The site on this DUF3800 domain-containing protein from Rhodococcus posed a mixed chemical problem: an exposed strand offered backbone hydrogen bonds, while neighbouring helices and loops placed hydrophobic surface close to charged side chains. A 77-residue minibinder had to accommodate both. All structures and changes in binding described here were predicted, not measured.

Target sequence: MHAFIDESKRGEYALCAGTVATVDLTLLRRQMNALRPPGHTRIHMTGVGKKLAPKIVSEVARLEATSRLYVVGSKKMNEGQARDVALAAAIRDLAQMPVTNLVIESCDQDREDNRIIREQLGAAPFRYTHDPPTNPLLWIPDVHAWAWGRGGSMRAKIAHRSPL

Starting binder: MKKLNVFFVLPPGLSEKVEKQLKKLAKSIIKKLKKDKSGKSKRKFYKLKDGLVALVEIDENGIITIRVIEEEEAKNV

Predicted structure:
Amino acid sequence: MHAFIDESKRGEYALCAGTVATVDLTLLRRQMNALRPPGHTRIHMTGVGKKLAPKIVSEVARLEATSRLYVVGSKKMNEGQARDVALAAAIRDLAQMPVTNLVIESCDQDREDNRIIREQLGAAPFRYTHDPPTNPLLWIPDVHAWAWGRGGSMRAKIAHRSPL
Amino acid sequence: MKKLNVFFVLPPGLSEKVEKQLKKLAKSIIKKLKKDKSGKSKRKFYKLKDGLVALVEIDENGIITIRVIEEEEAKNV
């Protein structure tokens, strides 16, 4: 499996870890590129218009990708602290899965991310990189995290695989 | 400085009834743990609606993790 991590700061801090079977990577990349708005280099949900956002969420909810959300419930934790806690939990979970590759959306915390991964795992059981936001597979966790933070009908659209 | 921090690990979507259960549970756990000064790591399971279970753990730094998993997964933990 390959894993993809992105975050949302819309409300409560949320980090999403999506997992994709290696055999599905090419198909999912094509599907995400087909959802990208004309004239844009990526899907960035905070910049997507209100007519298009529900369509993107519905399409992503039907993809063969599994996601898990890591939500910080305290507003007293700053964003850097929140990311460290969420990332630590996510990589520990991924380390117990057959994940061979992890991609994290690059940001100003890349070095801190590397420190957290080394601290939690030592020799990580997967390769990991920070990629630009133009990697289409990073848009999958972006959409899930955004839909969670939006709440209401958007969150309901992504609840299709919950047991009941 | 903050006393206790609550952290959630969630499936991508939850029903409103489960979210309400989680909010009540988080408040109850915070209240209980302010009284418990043993410093021991604790793991407890709480039944939720929709065939889900909340696994609650506390680490050495006072971070409370509430993980929502399926009942079948809870049997393997």
């Amino acid at each position: 499996m390959h894993a993809f991590i992105d975050e949302s700061k819309r409300g409560e801090y949320a980090l999403c870890a999506g997992t994709v079977a290696t055999v599905d990577l090419t198909l999912l990349r094509r599907q995400m590129n087909a959802l990208r708005p004309p004239g844009h280099t990526r899907i960035h949900m905070t910049g997507v218009g209100k007519k298009l956002a529900p369509k993107i969420v519905s399409e992503v909810a039907r993809l063969e990708a599994t996601s898990r959300l890591y939500v910080v419930g305290s507003k007293k934790m700053n964003e850097g602290q929140a990311r460290d806690v969420a990332l630590a939990a996510a990589i520990r979970d991924l380390a117990q899965m057959p994940v061979t590759n992890l991609v994290i959306e690059s940001c100003d915390q890349d070095r801190e991310d590397n420190r957290i991964i080394r601290e939690q795992l030592g020799a990580a059981p997967f390769r990991y990189t920070h990629d630009p936001p133009t990697n289409p597979l990073l848009w999958i966790p972006d959409v899930h995290a955004w839909a969670w933070g939006r709440g209401g009908s958007m969150r309901a659209k992504i609840a299709h695989r919950s047991p009941l | 400085m903050k006393k206790l921090n609550v952290f959630f690990v969630l499936p991508p979507g939850l029903s409103e009834k489960v979210e309400k259960q989680l909010k009540k549970l988080a408040k109850s756990i915070i209240k209980k743990l302010k009284k418990d000064k043993s410093g021991k790591s604790k793991r407890k399971f709480y039944k939720l609606k929709d065939g889900l279970v909340a696994l609650v753990e506390i680490d050495e730094n006072g971070i409370i993790t509430i993980r929502v998993i399926e009942e079948e997964e809870a049997k393997n933990v």

In the starting model, the binder's first strand lay along the target's, with binder V6, F8 and L10 hydrogen-bonded through the backbone to target G73, V71 and L69. The starting design was the initial running best, and each trial made one substitution in the running best.

Trial 1, F8L, was predicted to be strongly deleterious. Binder F8 had packed against target G73 besides pairing with V71, and the leucine variant could not be placed reliably on the target. Glycine has no side chain, so a broad ring may have covered that spot better than leucine could.

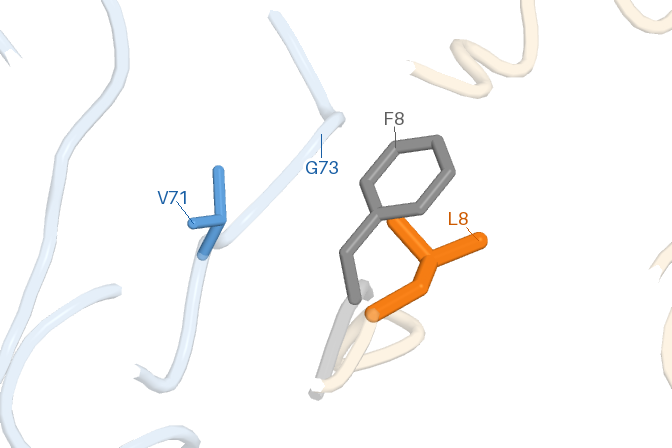
F8L beside target V71 and G73, with the old side chain in gray, the new one in orange and target residues in blue. Only one of the repeated predictions is pictured each time, with dashes for its possible hydrogen bonds; the discussion ignores those that don't recur across predictions.

In trial 2, G13K was predicted to be highly deleterious. This binder loop glycine had only grazed target R155, I158 and A159, and with lysine the binding mode became uncertain. The loop may have needed glycine's small size or its unusual backbone freedom.

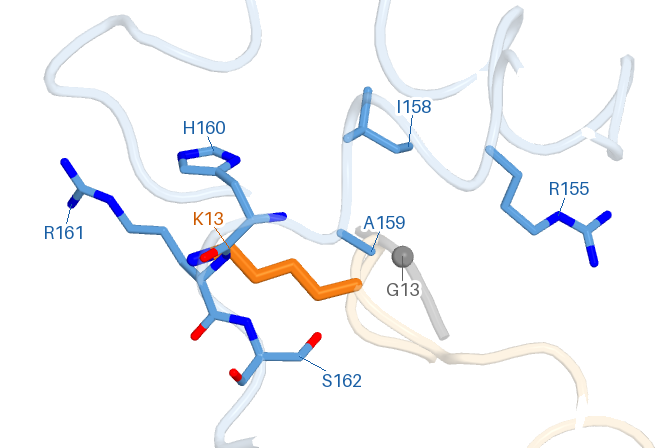
G13K laid onto the earlier pose, near target R155, I158 and A159.

Trial 3 tested F7H, with a strongly deleterious predicted effect. Binder F7, in the first strand, had nestled against target Y70, V71 and V72 and the helix residues V85, A86 and A89. No dependable complex emerged with histidine, whose polar ring was probably ill suited to this hydrophobic pocket.

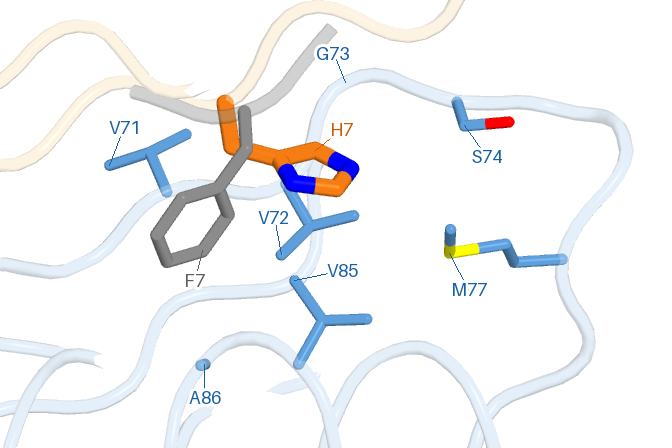
F7H among target V71, V72, V85 and A86.

F8S, in trial 4, was predicted to be severely deleterious and left the binder's position unresolved. Serine could in principle keep the backbone bond to target V71, but offered little to replace the ring over G73.

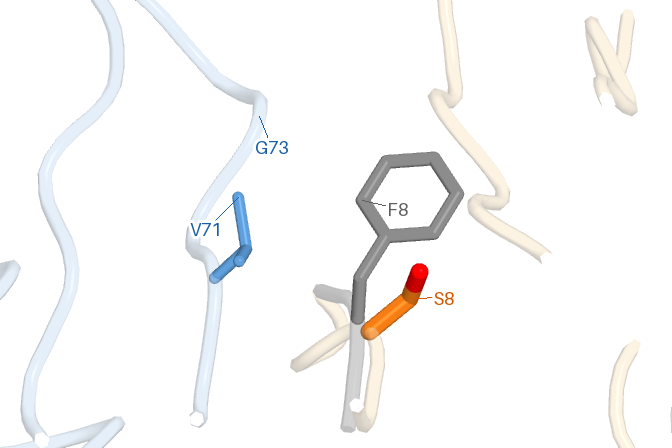
F8S beside target V71 and G73.

Trial 5 made R67I, predicted to be strongly deleterious. In the binder's fourth strand, R67 had formed a salt bridge with target D93 while lying near the like-charged R68. Isoleucine gave no trustworthy arrangement, suggesting that the salt bridge was worth more than the repulsion cost.

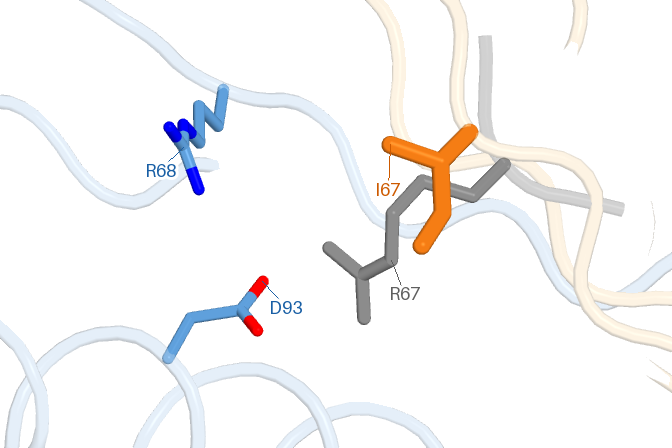
R67I with target R68 and D93.

For G13E in trial 6, the prediction was again highly deleterious. Glutamate might have complemented target R155, which the glycine had brushed, yet the docking was uncertain. Since both charges had fared badly, size or loop geometry seemed the likelier cause.

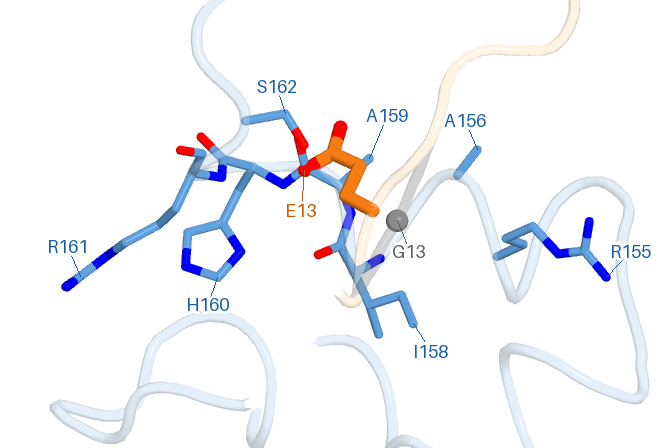
G13E laid onto the earlier pose, near target R155, I158 and A159.

Trial 7, F8I, was predicted to be strongly deleterious, with no reliable binding geometry. Isoleucine is hydrophobic and favors strands, so those properties were evidently insufficient. All three replacements lacked the flat ring that had rested on target G73.

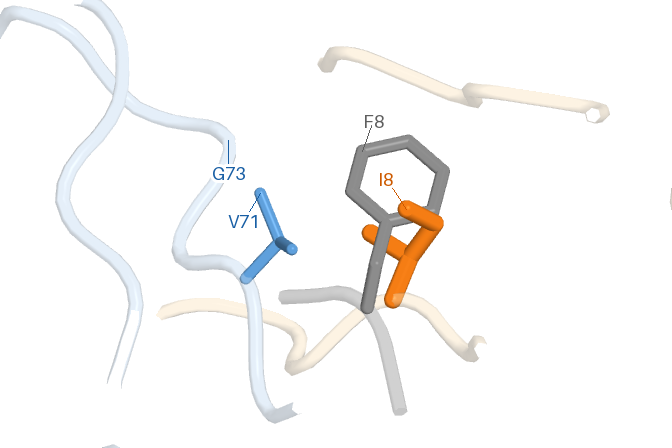
F8I beside target V71 and G73.

In trial 8, E70I was predicted to be neutral. The glutamate, in the binder's fourth strand, had scarcely reached target R161, whereas isoleucine packed against target L164. Binder P11 also met L164, but F8 lost its packing on target G73. These changes may have offset one another, and the substitution was not kept.

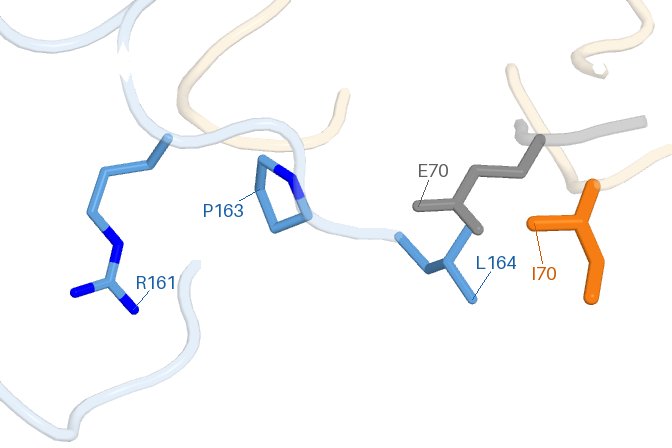
E70I near target R161, P163 and L164.

Trial 9 introduced L10E, which was predicted to be severely deleterious. Binder L10 had paired with the backbone of target L69 and leaned on W148. The glutamate variant had no well-defined placement, plausibly because burying a carboxylate against these nonpolar residues would cost it its hydration.

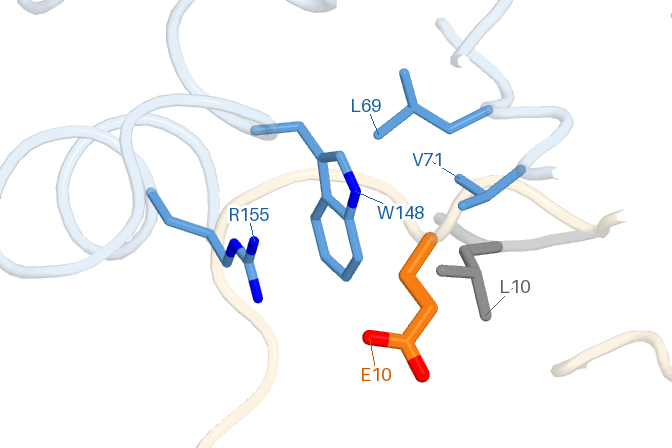
L10E laid onto the earlier pose, near target L69, V71 and W148.

A strongly deleterious effect was predicted for V9L in trial 10. Binder V9, in the pairing strand, had packed against target R68 and Y70, and leucine left the complex in doubt. The longer side chain may have crowded this space, or lacked the strand preference of β-branched valine.

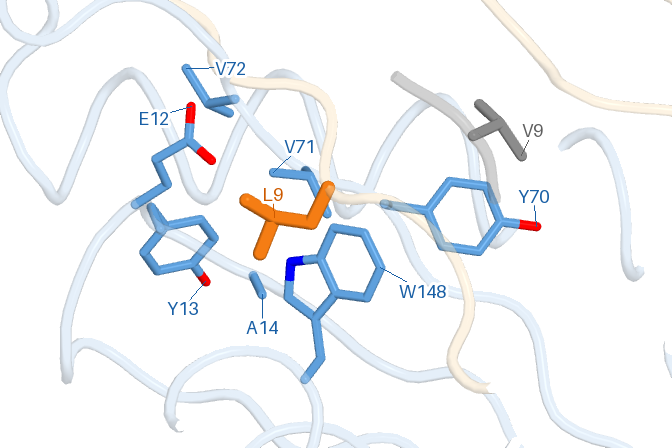
V9L laid onto the earlier pose, near target Y70, V71 and V72.

Trial 11, L10F, was predicted to be strongly beneficial. Phenylalanine preserved the backbone bond to target L69 and the packing on W148, and added packing on L69 and V71. Nearby, binder P11 gained contact with target L164 and binder P12 with target L69 and H144, while binder V9 lost target R68. The larger ring probably filled the space between strand and helix more fully and helped seat the following loop. This variant became the running best.

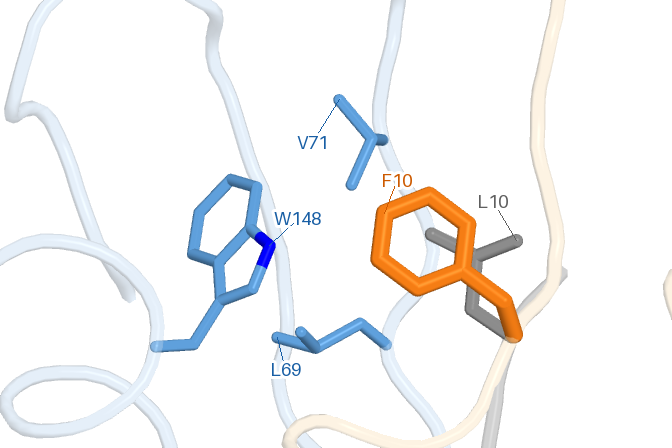
L10F against target L69, V71 and W148.

In trial 12, V68P was predicted to be highly deleterious. Binder V68 had packed against target L164, and the proline variant could not be positioned with confidence. Proline lacks an amide hydrogen and restricts the backbone, so it may have distorted the binder's fourth strand.

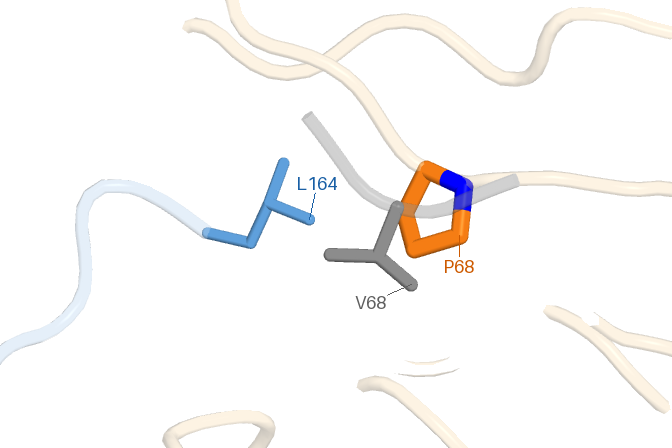
V68P beside target L164.

Trial 13 tried F10H, and the predicted effect was neutral. Histidine retained the backbone bond to target L69 and the packing on L69 and W148, but not on V71. Binder V6 gained a backbone bond to target S74 and binder V9 regained target R68, while binder E19 lost its packing on target W148. A flat ring, even a polar one, thus appeared to suit this position. The running best kept F10.

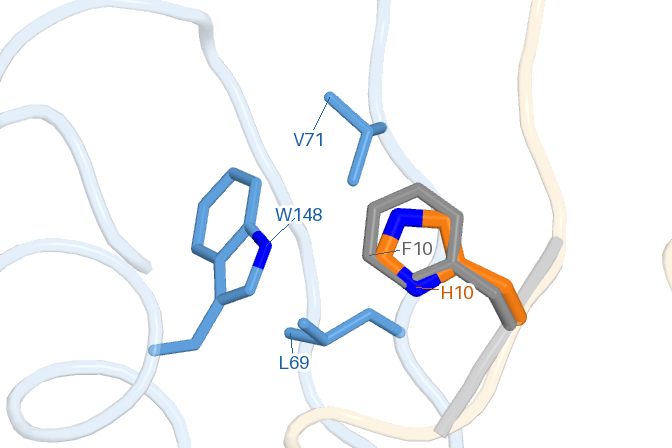
F10H with target L69, V71 and W148.

G13Y, in trial 14, was predicted to be strongly deleterious. Where glycine had lightly touched target R155 and I158, tyrosine packed against I158, A159 and L164. Elsewhere, binder F8 lost its packing on target G73, and binder E19 was no longer close to the like-charged target E12. The contacts alone did not explain so large a penalty, but as with lysine and glutamate, a side chain may have strained the loop.

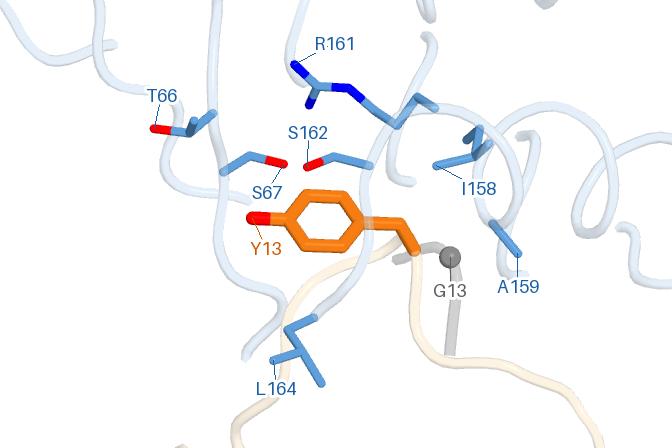
G13Y near target I158, A159 and L164.

Trial 15, N5R, was predicted to be neutral. Asparagine, early in the binder's first strand, had hydrogen-bonded to target S74 and packed against S74 and M77. Arginine exchanged the S74 contacts for packing on K76 and kept M77, while binder E19 lost its packing on target W148. This end of the strand seemed to tolerate either arrangement, and N5 stayed.

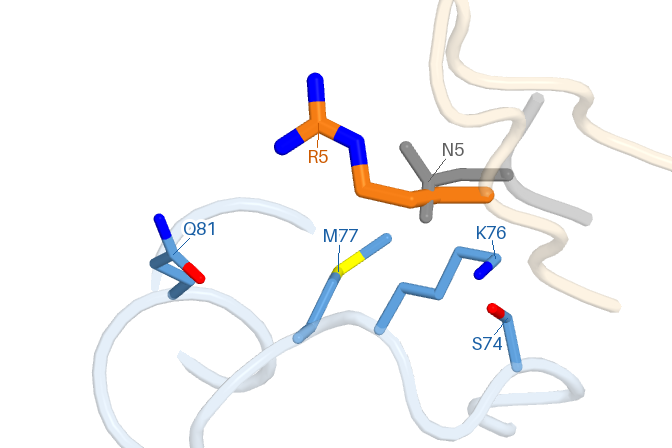
N5R near target S74, K76 and M77.

In trial 16, the prediction for V6M was severely deleterious, and no reliable complex was obtained. Binder V6 had engaged target G73 through a backbone bond, which methionine could also form, so the contacts offered no explanation. A disturbance of the binder's own packing was one possibility.

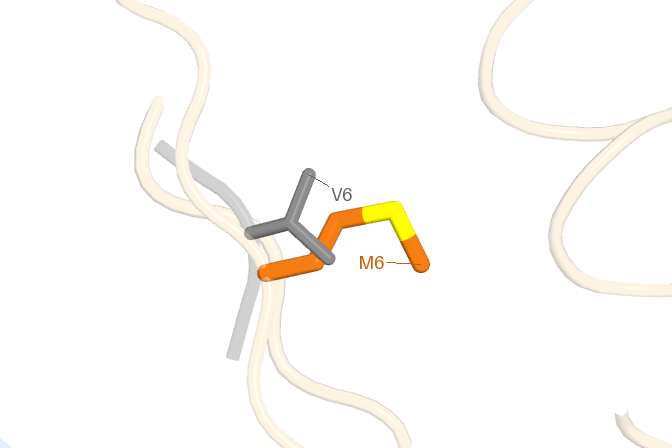
V6M, with no target residue close enough to be drawn.

Trial 17 made F7L, which was predicted to be beneficial. Leucine kept the packing on target Y70, V71, V72, V85 and A86 but no longer reached A89, and binder V9 recovered its contact with target R68. Together with the histidine result, this suggested that the pocket needed a nonpolar side chain rather than a ring, and that a smaller one fitted more comfortably. F7L was carried forward.

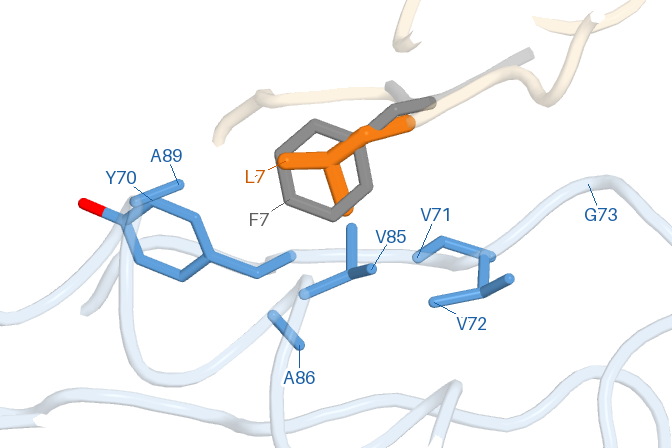
F7L among target Y70, V71, V72, V85, A86 and A89.

The overall best design combined L10F and F7L, and was predicted to bind far better than the start, with a confidently modelled interface.

Final binder: MKKLNVLFVFPPGLSEKVEKQLKKLAKSIIKKLKKDKSGKSKRKFYKLKDGLVALVEIDENGIITIRVIEEEEAKNV

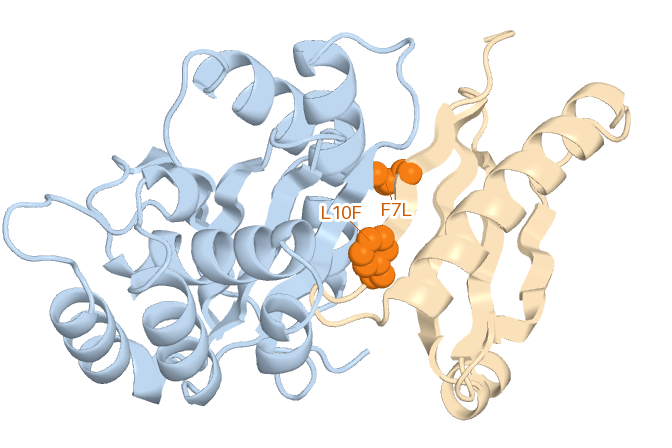
The final complex, with the target in pale blue, the binder in pale orange and the side chains that differ from the start as orange spheres.

For this target, the predictions favored a binder strand paired through positions 6, 8 and 10 with target G73, V71 and L69. They favored leucine at binder position 7, in the hydrophobic pocket by target V85 and A86, and phenylalanine at 8, over target G73. Position 10 did best with a ring against target L69 and W148, either phenylalanine or histidine. Around this core, they favored keeping the binder's valines at 6, 9 and 68, glycine at 13, and arginine at 67 for its salt bridge to target D93, while positions 5 and 70 each tolerated the alternative tried. They argued against a polar ring at 7, non-aromatic residues at 8, longer side chains at 6 and 9, a negative charge at 10, charged or bulky residues at 13, loss of the charge at 67 and proline at 68.